User: The target is a DUF3291 domain-containing protein from Actinomadura, possibly just one domain of it, and the binder is a 120-residue nanobody.

Target: MTRFVRFWKDGGGAAGDGPVHVSMNDYLVHRFRDVPRVARAGLRFRRAWPETEGALGLWLATAGDGRRQISVSVWREPADLKLFVHSPSHRQVVRDFRDAGALITTAWTAERLDRRLIWGQAVERLTGALPEARHH

Starting binder: QLQLVESGGGLVQPGGSLRLSCEASGFTSSSFLTAWYRQAPGKQRELVAFIIPDGSAVYADSVKGRFTISRDNAKNTVYLQMNSLRPEDTAIYYCAKLTPDDGLPSDLYWGKGTPVTVSS

Predicted starting complex, target first:
Amino acid sequence: MTRFVRFWKDGGGAAGDGPVHVSMNDYLVHRFRDVPRVARAGLRFRRAWPETEGALGLWLATAGDGRRQISVSVWREPADLKLFVHSPSHRQVVRDFRDAGALITTAWTAERLDRRLIWGQAVERLTGALPEARHH
Amino acid sequence: QLQLVESGGGLVQPGGSLRLSCEASGFTSSSFLTAWYRQAPGKQRELVAFIIPDGSAVYADSVKGRFTISRDNAKNTVYLQMNSLRPEDTAIYYCAKLTPDDGLPSDLYWGKGTPVTVSS
């Protein structure tokens, strides 16, 4: 059974009562030595989350050995995520860490902004509970 | 005041043991991790071990089986038990915390270090 240590941060955006866009990065750090600096990069984004355009929330998480670093970002709509991934700060993180680990990215729609619901959906995908969904 | 205070360093013979302590004060939330780093003269600071809030411990390959990281939540202290010490373990050892505590001025805090010398 995989145990996750996780931390939530609210974004600054106002959510309606409808669907939200969710993006998950499941990053496996190659070398033990890189784990704290990867985690620090995540914490820097978390600190800035209330000022991140279109962001509604962020889960950061890690599994037992520490090399598995997970982010689950929640967005008002897919275009807000697209703007974030093209931002200078995000592009710098990609440059800094592209050779430090292996990334699996997954996205889906959640019916509402509910951090517990969204975490449950993330866990299902992290444990492979929905392999057919990944093909669509 | 946020503080990380390391202690327990010293001079020891090869094959000997030391126990380092890192006592934290002033932090208001769980750390994402607490780590031990070391820096030998003329080298970059390197990660030795870390412990995450669920108690899981992770080690650099160079110290696996010889070093053990542990914690005492009641004392807000993290330990590094170092056994079978070798001359290449000679370094200043630093405690560091990565924390999601938004009330802090930085997400990464260092102690001042405790020197360890392994020499005949």

What is the site like?

Reply: All structures and outcomes here are computed rather than measured. Numbering runs sequentially along each chain, with no antibody scheme. The target's helices offer hydrophobic F32, V35, P36, A39 and L43 beside positively charged R40, R44, R46 and R47. Its strands add V5, F7, K9 and T62, and a loop supplies D65 and G66.

User: Binder S31 in CDR1 grazes target F7, while D107 in CDR3 forms a salt bridge with target R40 and rests on L43. Should we expect S31I+D107Y to improve the binder?

Reply: Yes, a large improvement is expected, and both edits carry forward. Binder I31 still only grazes F7, while Y107 lies against target R40, L43 and R44 and hydrogen-bonds to R44. The ring's broader contact may help, but the trial does not separate the edits.

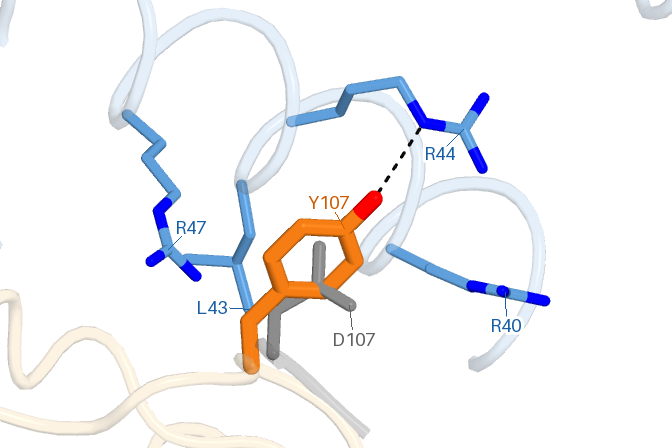
D107Y beside target R40, L43, R44 and R47, with the old side chain gray, the new one orange and target residues blue. Only one of the repeated predictions is pictured each time, with dashes for its possible hydrogen bonds; some don't hold up in repeat predictions, and the text doesn't count them.

User: Binder L33 lightly touches target P36, and Y107 has those new contacts. Is L33I+Y107D at least as good as the best design so far?

Reply: No, it is predicted to fall far short. Binder I33 brushes target V35, P36 and A39, and D107 makes only the R40 salt bridge. Losing the ring, adding a branch near the backbone at 33, or both could be responsible.

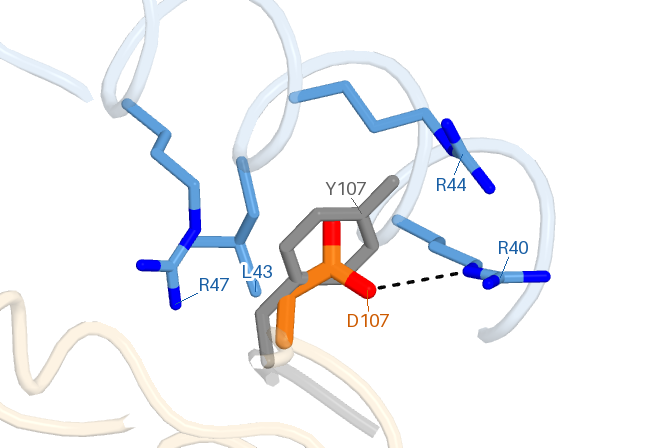
Y107D with target R40, L43, R44 and R47.

User: Binder V58 in CDR2 sits against target F32 and D65. Is the binder improved by V58N?

Reply: It appears so in the model, and this becomes the best design so far. N58 stays on target F32 and hydrogen-bonds to the D65 backbone. An amide probably suits that polar loop better than valine, even though binder L98 loses contact with target P36, and Y107 with R40.

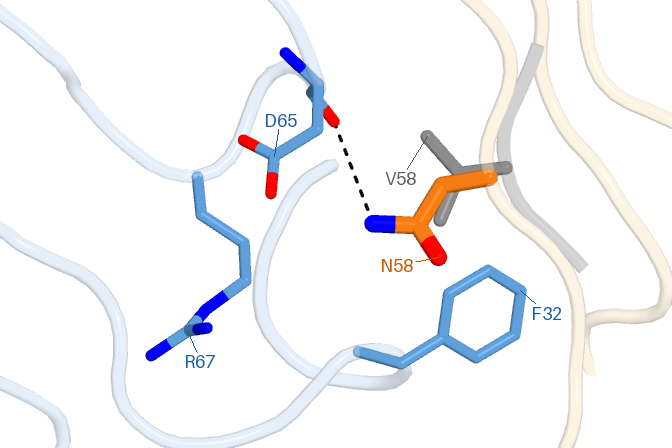
V58N with target F32, D65 and R67.

User: Binder F50 contacts target F32, V35, D65 and G66. Binder D102 forms salt bridges with target K9 and R46 and touches R47. Does F50H+D102W damage the interface?

Reply: Yes, predicted binding suffers greatly. H50 retains only target F32 and V35, and W102 has no stable contact. The smaller, more polar ring and the lost salt bridges are both plausible causes.

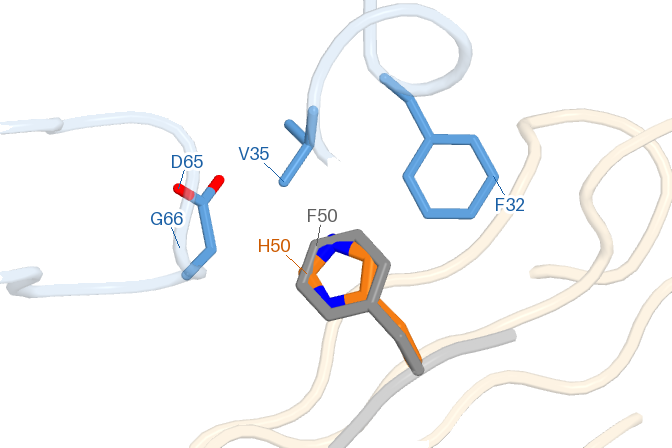
F50H with target F32, V35, D65 and G66.

User: Binder S30 skims target F7, and D102 has its two salt bridges. Does S30I+D102W improve affinity?

Reply: No, predicted affinity is about steady, and neither edit is kept. I30 settles onto target F7, W102 finds no lasting partner, and binder P100 loses its F7 contact and its backbone hydrogen bond to target R46. Unless I30 compensates, the salt bridges seem dispensable, which points toward F50H in the previous trial.

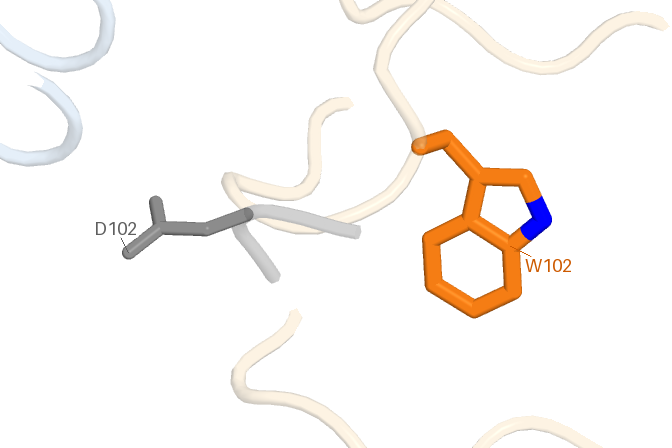
D102W, with the old binder laid onto the new pose and no target residue close enough to draw.

User: Binder G103 in CDR3 has no consistent target contact. If we introduce G103S, should we expect an improvement?

Reply: No, expect no meaningful change, so glycine stays. Serine does not engage the target either, which probably explains the indifference.

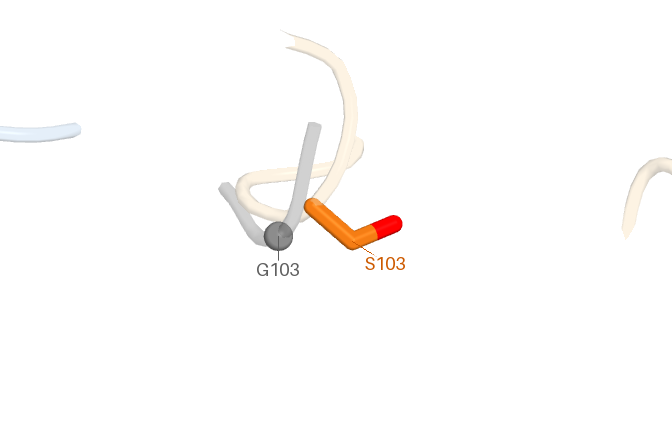
G103S, with no target residue close enough to draw.

User: Binder N58 touches target F32 and bonds to the D65 backbone, while the backbone of binder L104 hydrogen-bonds to target R47. Does N58S+L104I at least equal the best design so far?

Reply: Yes, it roughly matches it in the predictions, without replacing it. S58 preserves both contacts, suggesting that another small polar residue can serve. I104 merely brushes R47, with no evident net cost from the missing bond.

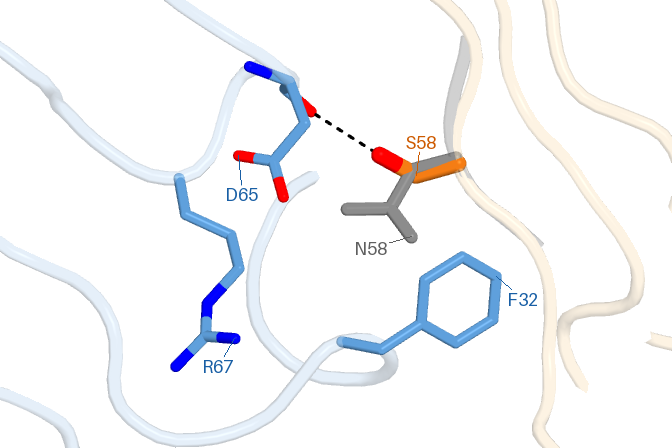
N58S with target F32, D65 and R67.

User: Binder L98 nestles against target A39, R40 and L43, and Y107 now lies on target L43, R44 and R47. Is the binder improved by L98Y+Y107W?

Reply: It appears not; modelled binding worsens sharply. No reliable pose emerges, so the new contacts are unknown. Two larger side chains may crowd the helical surface.

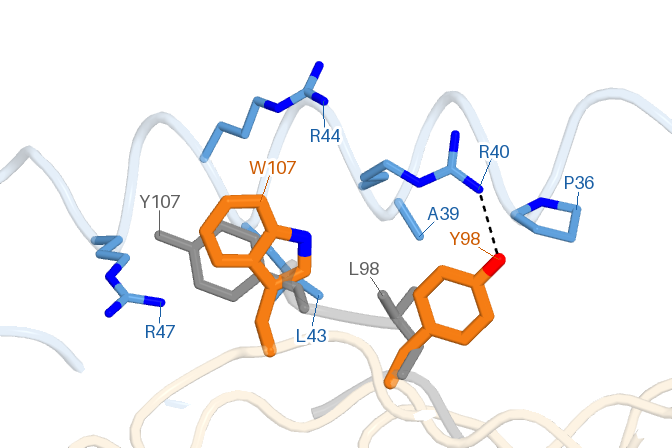
L98Y+Y107W with target P36, A39, R40, L43, R44 and R47.

User: Binder S106 only just reaches target R40. Does S106N damage the interface?

Reply: No, binding is expected to hold, though the edit is not kept. N106 makes no steady contact, and serine probably had little to lose in this design.

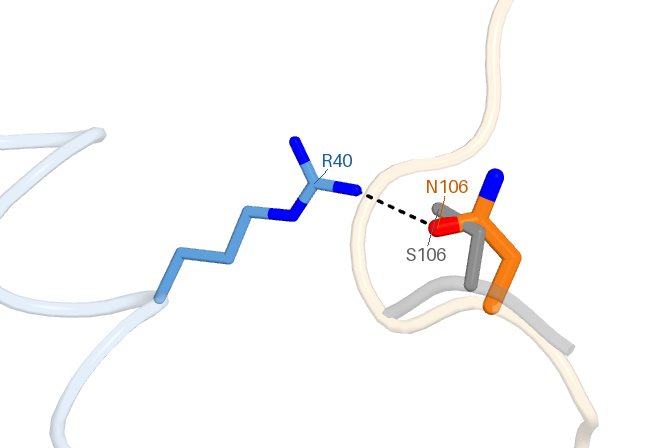
S106N with target R40.

User: Binder F50 spans target F32, V35, D65 and G66. Does F50S improve affinity?

Reply: No, predicted affinity drops steeply. The binder adopts a different pose, with S50 hydrogen-bonding to target E124. This lone edit suggests that the aromatic ring helps hold the binder at the original site.

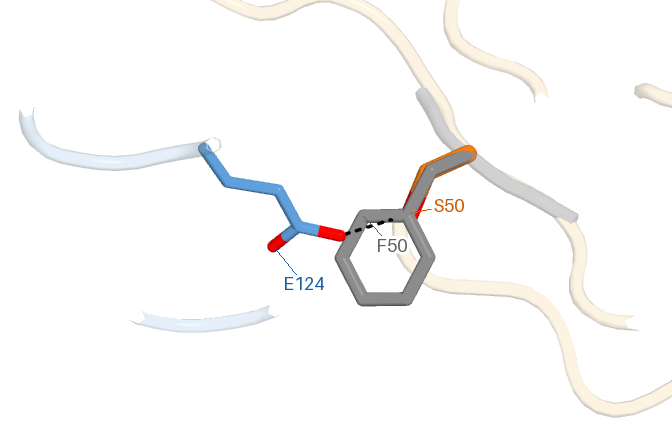
F50S with target E124, the old binder laid onto the new pose.

User: Binder I52 lightly touches target V5, T62, A63, G64 and G66, and L98 rests on target A39, R40 and L43. Should we expect I52T+L98W to help?

Reply: No, expect a large decline. The pose changes, putting T52 against target H86 and W98 against target L83, S87 and P88. Tryptophan may be too bulky for the leucine's place, although I52T could contribute.

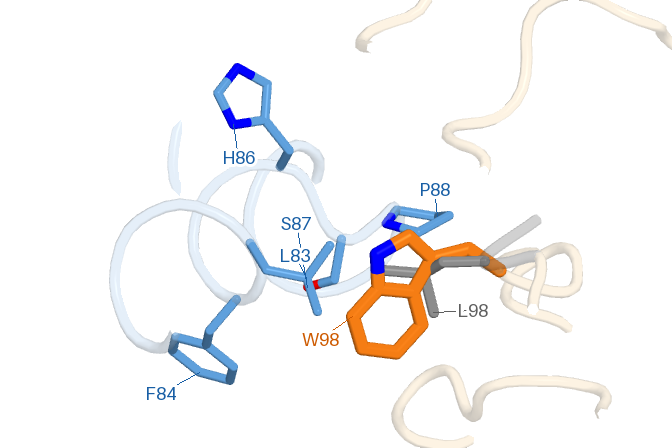
L98W with target L83, F84, H86, S87 and P88, the old binder laid onto the new pose.

User: Binder L98 has those same three contacts, and D102 pairs with target K9 and R46 and touches R47. Does L98V+D102L clear the bar set by the best design so far?

Reply: No, it is computed to fall far below. V98 reaches only target A39, and L102 only R47. Since losing the salt bridges is tolerated in another trial, valine's shorter reach is the likelier cause, though it is not isolated.

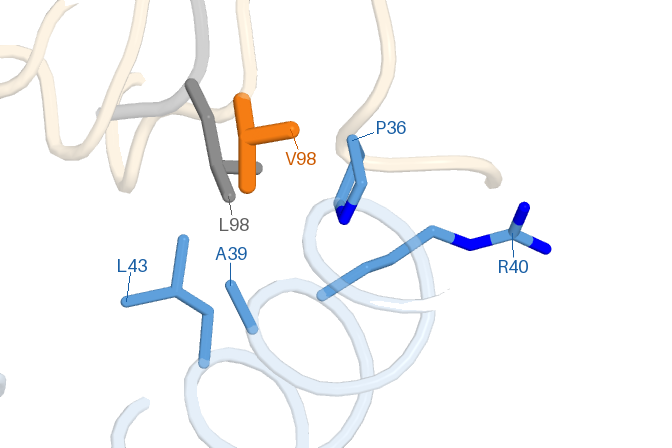
L98V with target P36, A39, R40 and L43.

User: Binder N58 engages target F32 and the D65 backbone, while Y107 covers target L43, R44 and R47. Is the binder improved by N58I+Y107D?

Reply: It appears not; predicted binding is much worse, and the binder cannot be placed with confidence. Isoleucine's side chain cannot hydrogen-bond and aspartate lacks the ring, so two regions may weaken together.

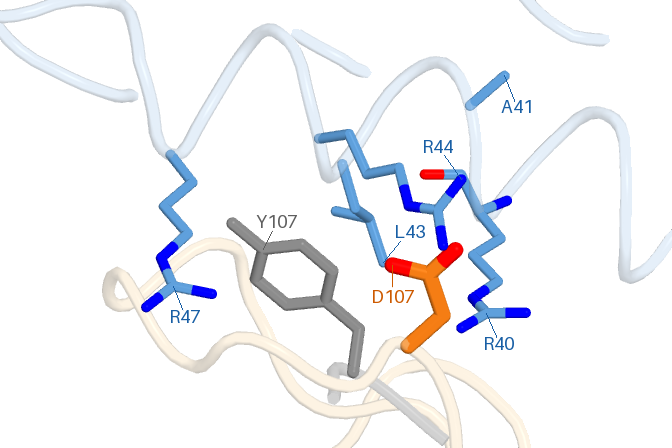
Y107D laid onto the earlier design's pose, with target R40, A41, L43, R44 and R47.

User: Does L98D alone, replacing the binder leucine that meets target A39, R40 and L43, damage the interface?

Reply: Yes, binding is expected to suffer severely, and there is no trustworthy pose to inspect. Despite the nearby arginine, a short charged group probably pays heavily for shedding water against target A39 and L43.

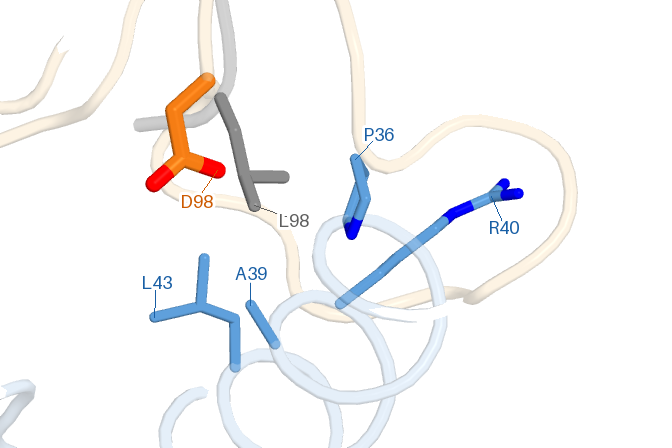
L98D laid onto the earlier design's pose, with target P36, A39, R40 and L43.

User: The binder's own F32, in CDR1, presses against target F7, A39 and T62. Does F32S improve affinity?

Reply: No, predicted affinity drops. S32 keeps only a glancing contact with target F7, probably leaving a largely hydrophobic patch unfilled.

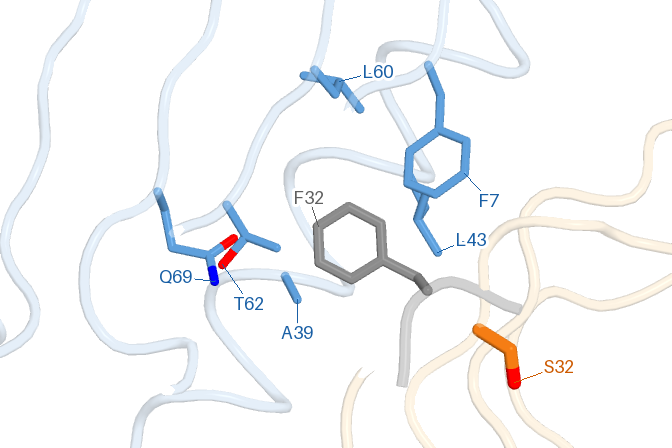
Binder F32S with target F7, A39, L43, L60, T62 and Q69.

User: Binder N58 contacts target F32 and the D65 backbone, and T99 skims target L43. If we introduce N58W+T99F, should the binder improve?

Reply: No, expect a steep decline. Without a dependable pose, contacts cannot explain it, though either large ring might lack room.

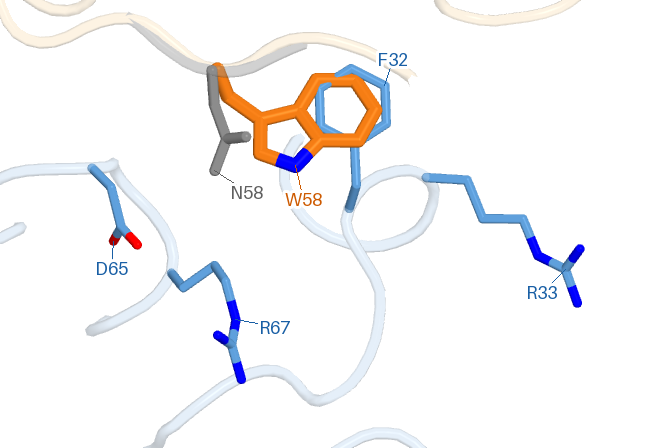
N58W laid onto the earlier design's pose, with target F32, R33, D65 and R67.

User: Binder F50 meets target F32, V35, D65 and G66, and Y107 meets target L43, R44 and R47. Is F50Y+Y107D at least as good as the best design so far?

Reply: Yes, it is predicted to surpass it, and both edits carry forward. Y50 keeps target F32, V35 and D65 and adds a hydrogen bond to the D65 backbone, while binder N58 gains one to D65 itself. D107 regains the salt bridge with target R40. The other variants with Y107D fare poorly, so the new hydroxyl is a plausible source of the gain, but neither edit is tested alone.

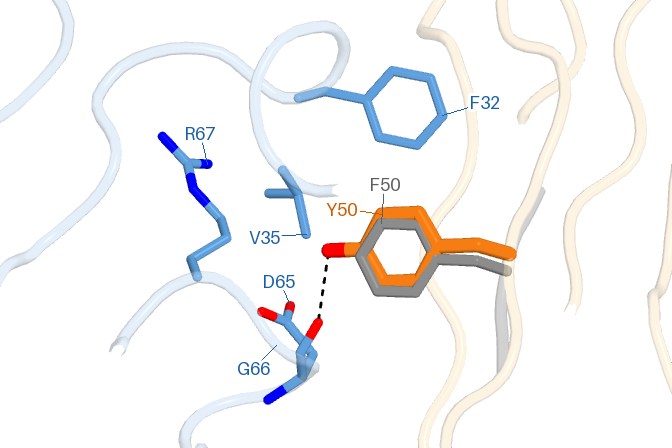
F50Y with target F32, V35, D65, G66 and R67.

User: Binder Y50 has those contacts, and S106 now touches target L43 and R44 and hydrogen-bonds to the L43 backbone. Is the binder improved by Y50F+S106L?

Reply: It appears not; modelled binding worsens. F50 lies on target F32, V35, D65 and G66, and L106 on target L43, R44 and R47. Binder N58 shifts its bond back to the D65 backbone. Each edit removes a hydroxyl bonded to the target's backbone, so either loss could matter.

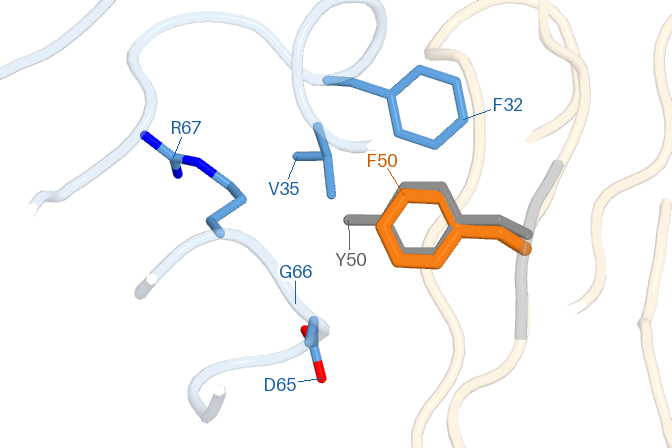
Y50F with target F32, V35, D65, G66 and R67.

User: Which design ranks best overall?

Reply: The one carrying S31I+F50Y+V58N, with position 107 back at its starting aspartate. Its predicted interface is confident, and it ranks far above the start.

Final binder: QLQLVESGGGLVQPGGSLRLSCEASGFTSSIFLTAWYRQAPGKQRELVAYIIPDGSANYADSVKGRFTISRDNAKNTVYLQMNSLRPEDTAIYYCAKLTPDDGLPSDLYWGKGTPVTVSS

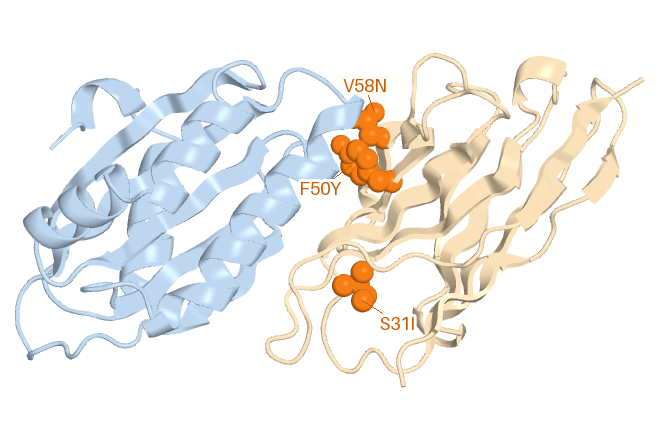
The whole final complex, with the target pale blue, the binder pale orange and side chains that differ from the start as orange spheres.

User: What does this target want from a binder?

Reply: The predictions favor hydrophobic contacts edged with hydrogen bonds. On the binder, that means phenylalanine at 32 against target F7 and A39, and leucine at 98 against target A39, R40 and L43. They favor a large ring at binder 50, preferably tyrosine, and a small polar residue such as asparagine at 58, both touching target F32 and bonding to D65. Binder framework residues L47 and A60 also meet target F32, but are untested.

In CDR3, binder D102 and D107 pair with the target's positive charges, and S106 bonds to its backbone. Position 102 seems negotiable, 103 tolerates serine, and the choice of aspartate or tyrosine at 107 appears to depend on the other edits. The predictions argue against serine at binder 32 or 50 and aspartate at 98. Less directly, from paired edits, they discourage histidine at 50, shorter or bulkier residues at 98, and large hydrophobic ones at 58.